Side-chain recognition between a minibinder and a Bacillota phosphoesterase

The surface covered by the binder consisted of one helix of the target, a phosphoesterase from Bacillota, together with the neighbouring loops and strands. It presented aromatic rings and small side chains, bordered by charges of both signs. All structures and changes in binding described here came from computation, and none was measured in the laboratory.

Target sequence: MKIAVFSDTHGLAQGMIDAVREYRPDQVIHLGDGMRDAERLMREFPEIPVCTVPGNCDYDSYDPEYKVIDLCGMKAFLTHGHRYAVRSGRLDTLLYAAECSGAQIVMFGHTHRAGYDNIGGLFVLNPGTAGQGLNRTWAKLELGPTGEIHCEICKIK

Starting sequence of the 81-residue binder: QSREEEKRDREFIKRLAYIGSLPDDGGDKLSNNAISPEDKELIDAALETLDVAEENPPPEKKYLLQDIKEVREYLRKKRAQ

Computed backbone of the complex, before any changes:
Amino acid sequence: MKIAVFSDTHGLAQGMIDAVREYRPDQVIHLGDGMRDAERLMREFPEIPVCTVPGNCDYDSYDPEYKVIDLCGMKAFLTHGHRYAVRSGRLDTLLYAAECSGAQIVMFGHTHRAGYDNIGGLFVLNPGTAGQGLNRTWAKLELGPTGEIHCEICKIK
Amino acid sequence: QSREEEKRDREFIKRLAYIGSLPDDGGDKLSNNAISPEDKELIDAALETLDVAEENPPPEKKYLLQDIKEVREYLRKKRAQ
């Protein structure tokens, strides 16, 4: 299962759209601060499911602050991260919330710092920002049927 | 499920009561002073985690519900200062 993960597009949707056109994912995840950009993506690729959570800049969103979704038989906890103090450099409240929800995968944005790691038995991913700064990024997440996780941080062109 | 897992979980929930405490004063002295914007953010993060934990209680972790309620009440009072 091929998943494209984006965050923090901040009104700059074109790089995300081009990446989706080339990668042809089975699903897109947008982790907030760009809900209008995610809506534009949905219009461009109506056949591709897009899952969103709102960020701190998405003032008019009705979506839940976090979501727990099934990805290839695994549960993923999705949040923008701004309500879990992730900018302070600590992840303990975020990771415990994800653990309580039964997730094996945690995805968050907000910090604009791309990366992934295994922490306390959880696969933790931040795709970085697709719309701001000198290092614009997104993530390819490929999940296998027996729980394989392959992740690559990609540059936005 | 195990006594060690239960102990770990209860200790984590209790530690949330001290979120935003100054590392060097060893306590909850912040209840006597106006709390900083950074401390408010940490308290709000703890409250969010407690909300998720209560909304998604696996049956084997129902033992946490009372601890969650007590710590949430304490943090709400601390947040209001």

In the starting model, the binder's second helix lay across target T93, Y96, A97 and C100 on the helix and reached Y66, R83, Y84 and A85 in the loops. Its first helix approached target Y96 and E99. Each variant was made from, and compared with, the best design up to that point, called the parent sequence. All mutations were in the binder.

1. L16S produced weaker predicted binding. L16, in the first helix, had only grazed target T93, yet with serine the complex could not be modelled reliably. So faint a contact hardly explained the loss; the leucine may also have supported the binder's own hydrophobic packing, which a small polar residue would do poorly.

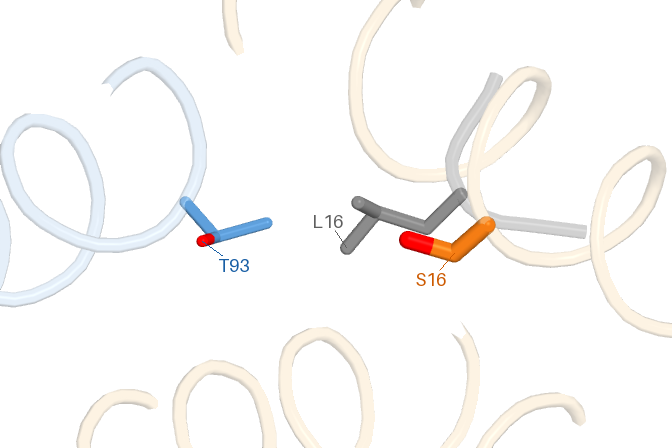
L16S beside target T93, with the old side chain in gray, the new one in orange and the target in blue. Here and below, any dashes link polar atoms that lie close in one sampled model; the text goes by what most predictions agree on, which may be fewer bonds.

2. The E41M variant was predicted to engage the target less strongly than the parent sequence did. E41, in the second helix, had rested against target loop residue A85, and the variant had no dependable placement. Methionine preserved length but removed the charge, which suggested that a polar side chain suited this spot better.

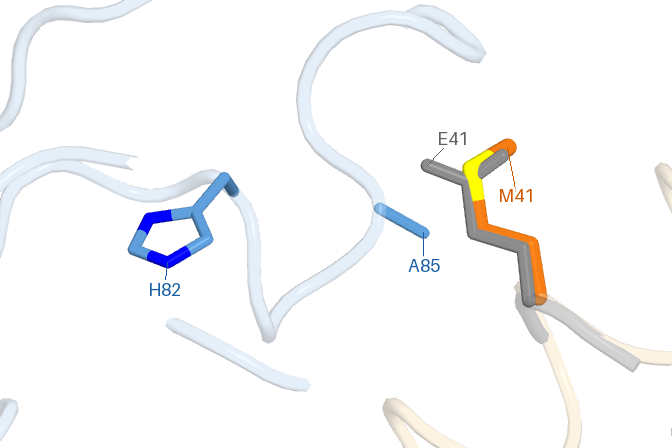
E41M with target H82 and A85.

3. The binder with D9L/L42R/E48M roughly matched the parent sequence in predicted binding. In the first helix, L9 escaped the aspartate's like-charge encounter with target E99 and brushed C100. In the second, R42 introduced a new one with target R90. M48 lay against target E65, R83 and Y84, having shed both a repulsion from E65 and a salt bridge to R83. Binder F12, I13 and T49 also lost some packing. Gains and losses may have cancelled, and the parent sequence was retained.

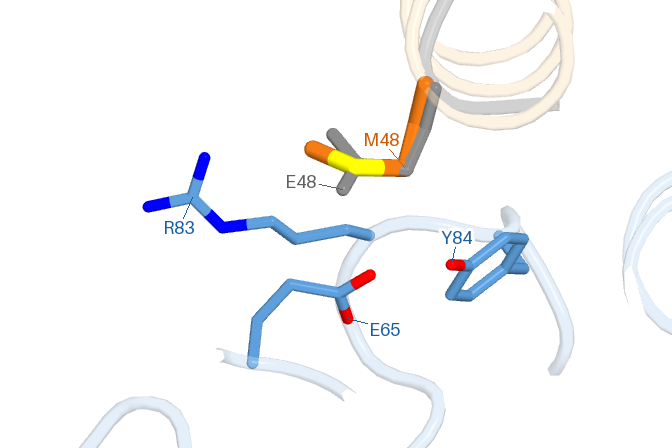
E48M with target E65, R83 and Y84.

4. With D9E/L42F/N56D, predicted affinity fell steeply, and no credible complex emerged. E9 preserved the negative charge that had sat near target E99, and F42 added bulk where leucine had skimmed target A85, S88 and R90. D56 replaced a second-helix amide that had hydrogen-bonded to target Y66 and touched S101. The cost could not be assigned to any one mutation.

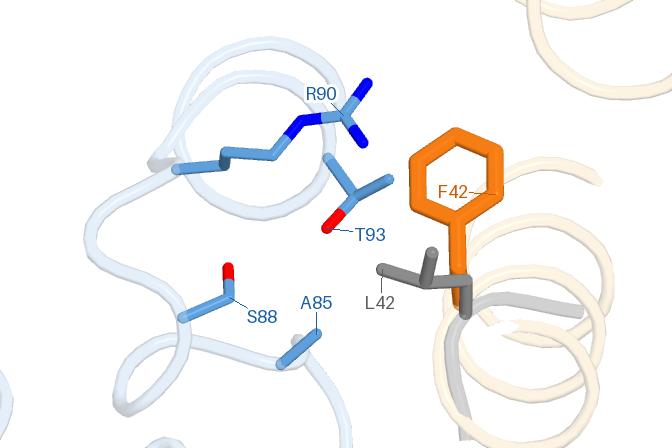
L42F with target A85, S88, R90 and T93.

5. A45P resulted in far weaker predicted binding. A45 had nestled against target Y84 and T93, and the proline variant could not be positioned with confidence. Proline lacks the backbone NH needed for helical hydrogen bonding, so it probably distorted the second helix where that helix approached the target closely.

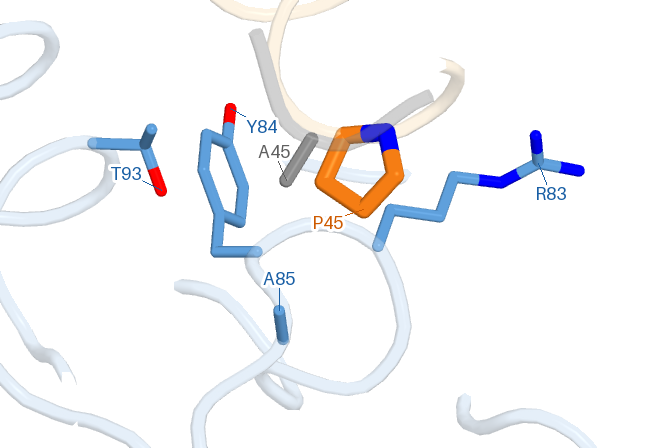
A45P with target R83, Y84, A85 and T93.

6. The E48A variant engaged the target more strongly in the prediction and became the parent sequence. The glutamate had formed a salt bridge with target R83 but also lay near the like-charged E65. Alanine gave up both interactions while still touching target R83 and Y84. Elsewhere, binder F12 left target D92, and binder T49 lost its packing on T93. Relief from repulsion apparently outweighed the salt bridge, whose value on a solvent-exposed surface is often modest.

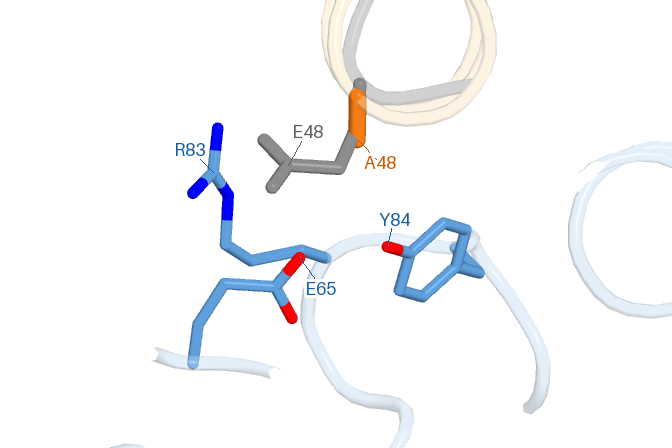
E48A with target E65, R83 and Y84.

7. The binder with N56F was predicted to perform about as well as the parent sequence, and the mutation was not kept. The ring surrendered the hydrogen bond to target Y66 but packed against Y66, V68 and S101, while binder I19 gained contact with target R90. In this background, added nonpolar contact seemed to offset the lost polar one.

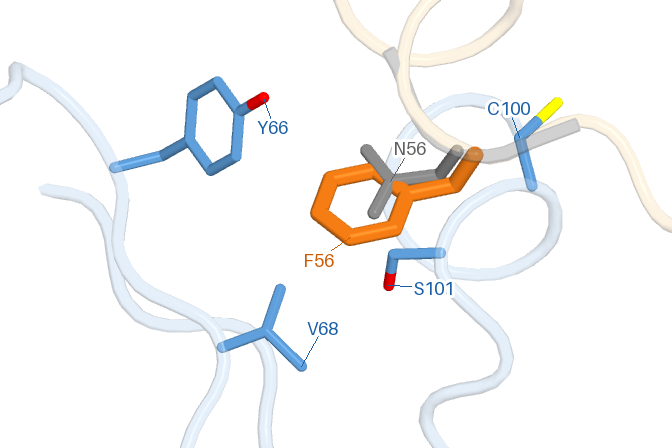
N56F with target Y66, V68, C100 and S101.

8. When the binder carried I13G, its predicted affinity fell. I13 in the first helix had leaned on target Y96, whereas glycine made no lasting contact. New contacts from binder E4, E5 and R8, to target G120, E99 and Y96 respectively, suggested that the helix had shifted. Both the missing side chain and glycine's low helix propensity could have contributed.

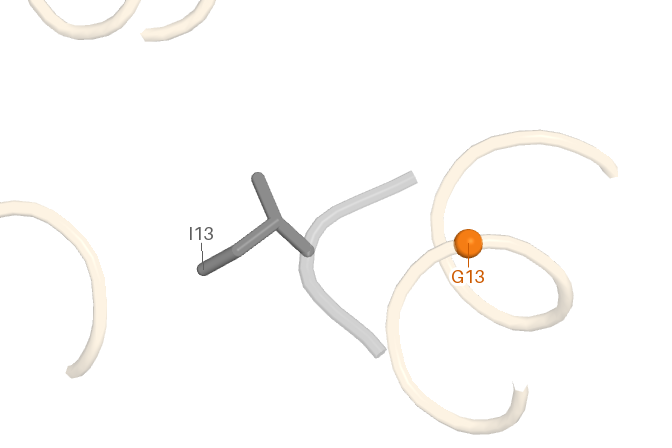
I13G, with the old binder laid onto the new pose and no target residue near enough to draw.

9. E41M/L42Q/A53S brought a large drop in predicted binding and left the binder's position uncertain. The three original residues, all in the second helix, had touched target A85, R90 and C100 respectively. E41M had already been unfavourable alone, so any further cost from making positions 42 and 53 polar remained unresolved.

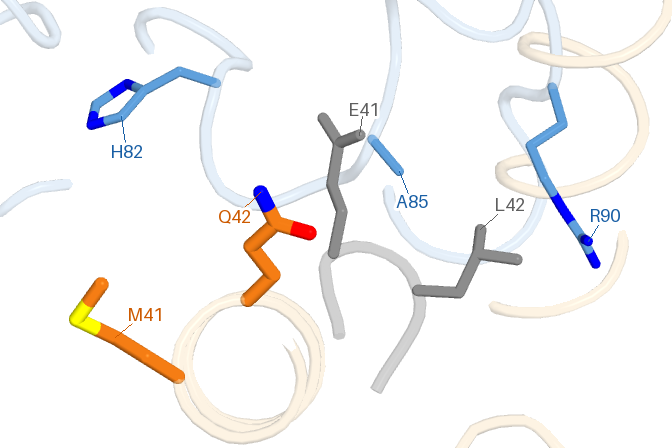
L42Q and E41M near target H82, A85 and R90, with the variant laid onto the earlier design's pose.

10. The I13F variant was computed to engage the target less strongly than the parent sequence did. Despite its size, phenylalanine did not maintain the isoleucine's contact with target Y96, although binder R8 gained one with target E99. Together with I13G, this suggested that position 13 depended on shape and fit more than on nonpolar bulk.

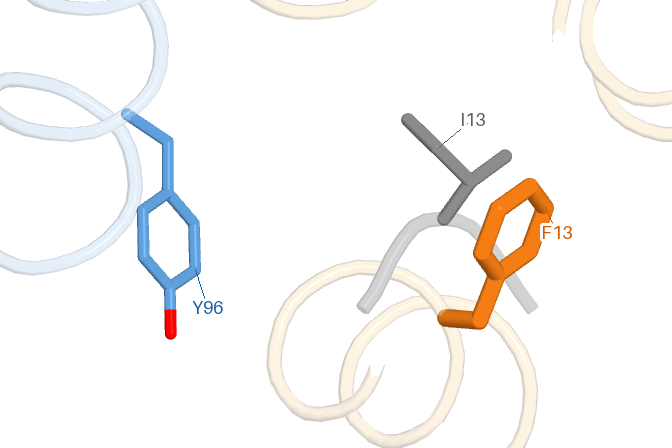
I13F with target Y96.

11. The binder with S21K/T49V/P57L was predicted to outbind the parent sequence and replaced it. Loop positions 21 and 57 had no persistent target contact before or after. T49, in the second helix, had hydrogen-bonded to the backbone of target T93 and packed against Y96 and A97. Valine, which has a methyl in place of the hydroxyl, lost that bond but touched target Y84, T93, Y96 and A97. Binder F12 also reached target C100. A better match to this largely nonpolar patch was a plausible cause, although T49V was never tested alone.

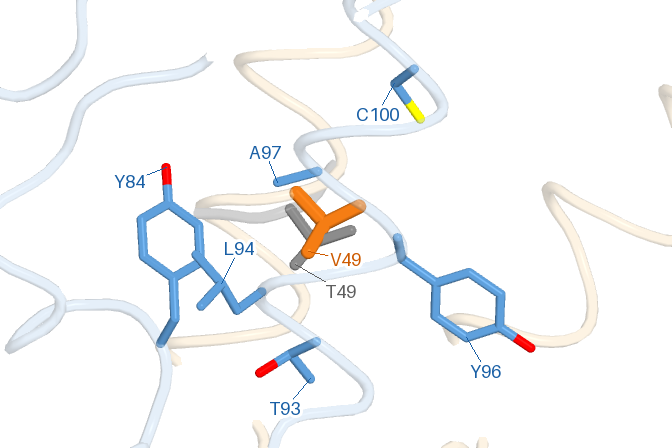
T49V with target Y84, T93, L94, Y96, A97 and C100.

12. With V52M, modelled affinity dropped sharply. V52, in the second helix, had occupied a hollow formed by target Y66, F77, A97 and S101, and no trustworthy arrangement was found for the variant. Methionine is also hydrophobic, so the likely difficulty was fitting its longer chain into a space suited to valine.

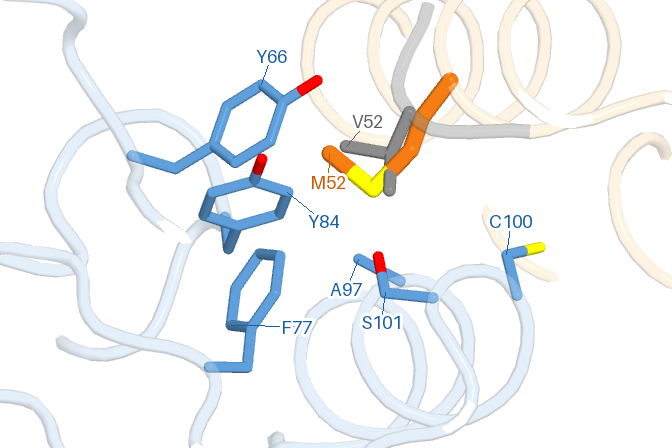
V52M with target Y66, F77, Y84, A97, C100 and S101.

13. L16I yielded tighter predicted binding and was carried forward. By this stage L16 lay against target Y96, as did the isoleucine that replaced it, while binder V52 gained contact with target C100. The contacts explained little, though the different branching may have seated the helices more closely. As with L16S, the result was consistent with a packing role for this position.

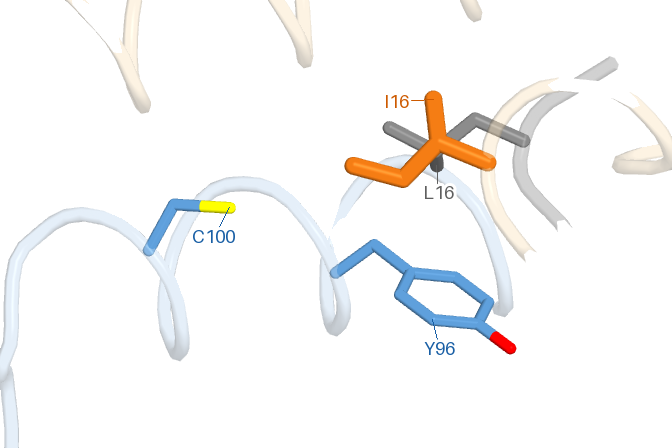
L16I with target Y96 and C100.

14. The N56F variant of the new parent sequence engaged the target less strongly in the prediction. As in variant 7, a hydrogen bond to target Y66 was exchanged for packing against Y66, V68 and S101. This time, binder D51 also lost a salt bridge to target R83. The exchange therefore appeared to depend on its background, perhaps because the ring disturbed a fit that had since changed.

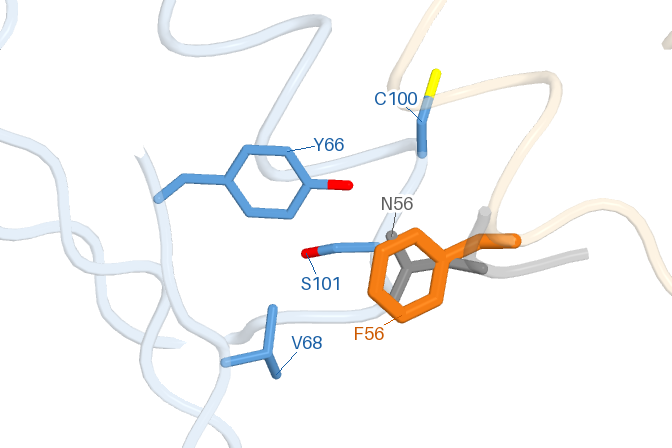
N56F with target Y66, V68, C100 and S101.

15. The binder with V52D was predicted to underperform the parent sequence by a wide margin, and no convincing complex was obtained. Valine had been enclosed by target Y66, F77, A97, C100 and S101. Burying a carboxylate there, with no positive partner among them, would probably carry a heavy desolvation cost. With V52M, this pointed to a site selective for both size and polarity.

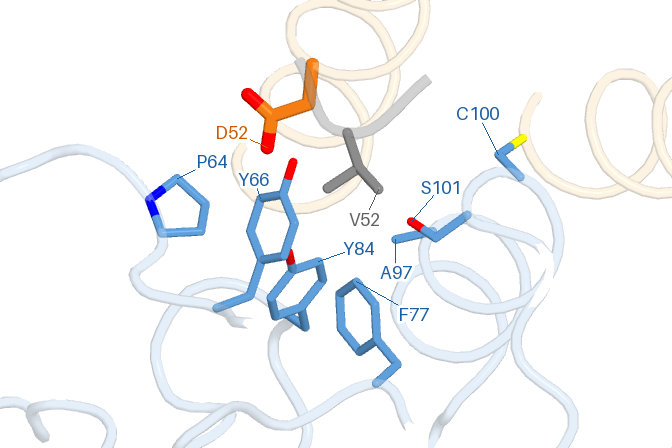
V52D with target P64, Y66, F77, Y84, A97, C100 and S101.

16. With I19L/G20P/N56F, predicted affinity held about steady, and the parent sequence stayed. In the binder's loop, L19 kept the isoleucine's contacts with target T93 and Y96, added D92 and made a backbone hydrogen bond to R90. P20 grazed target R90, where glycine had made no stable contact. F56 repeated its earlier exchange at target Y66. Binder R15 reached target Y96, but binder L42 and D51 lost their respective links to target R90 and R83. Since N56F alone had lowered predicted binding in this parent, the two loop mutations together may have compensated.

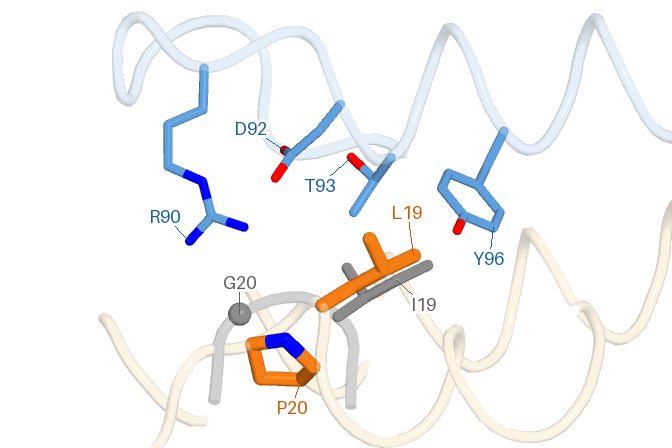
I19L and G20P with target R90, D92, T93 and Y96.

17. A48Q left predicted binding essentially unaltered and was not adopted. Alanine had touched only target Y84, whereas glutamine hydrogen-bonded to E65 and Y84 and also lay against R83. However, binder V49 lost target Y84, binder V52 lost C100, and the salt bridge between binder D51 and target R83 disappeared. A neutral amide thus seemed acceptable beside target E65, but its local gains were apparently offset along the helix.

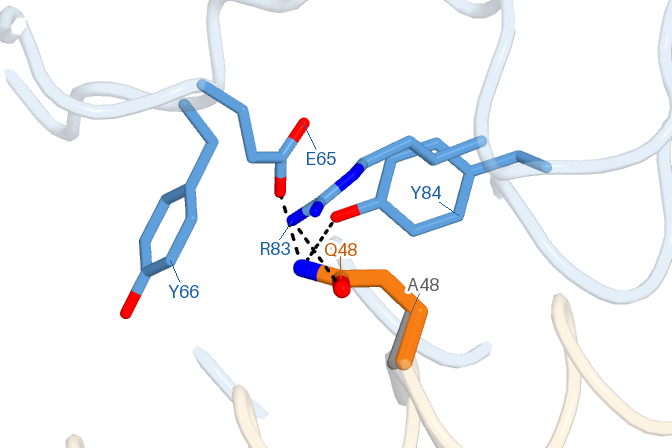
A48Q with target E65, Y66, R83 and Y84.

The best design was variant 13, which carried L16I/S21K/E48A/T49V/P57L. Its interface was modelled with confidence, and its predicted binding was far stronger than that of the starting design.

Final sequence: QSREEEKRDREFIKRIAYIGKLPDDGGDKLSNNAISPEDKELIDAALAVLDVAEENLPPEKKYLLQDIKEVREYLRKKRAQ

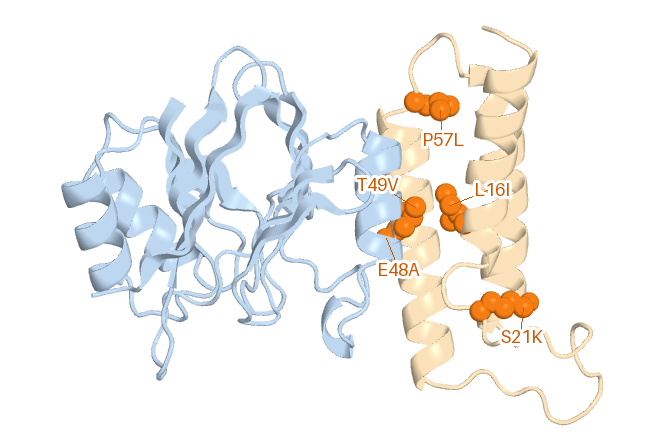
The final complex, with the target in pale blue, the binder in pale orange and the side chains that differ from the start as orange spheres.

For this target, the predictions favoured compact nonpolar side chains along the binder's second helix: A45 against target Y84 and T93, V49 against Y84, T93, Y96 and A97, V52 in the hollow beside Y66 and F77, and A53 against C100. Binder F12, I16 and I19 covered target Y96, and binder L42 met target R90. Isoleucine was also preferred at position 13, although it no longer contacted the target in the final model. Around this core, the models favoured a neutral residue at position 48, either alanine or glutamine, and retained polar ones elsewhere: binder E41 by target A85, binder D51 paired with target R83, and binder E55 and N56 hydrogen-bonded to target Y66.

The predictions argued against a longer or charged side chain at binder position 52, proline at 45, an acid at 48, methionine at 41, serine at 16, and glycine or phenylalanine at 13. Phenylalanine at 56 was at best neutral. Overall, they favoured a close fit to the target's aromatic patch over simply adding bulk or contacts.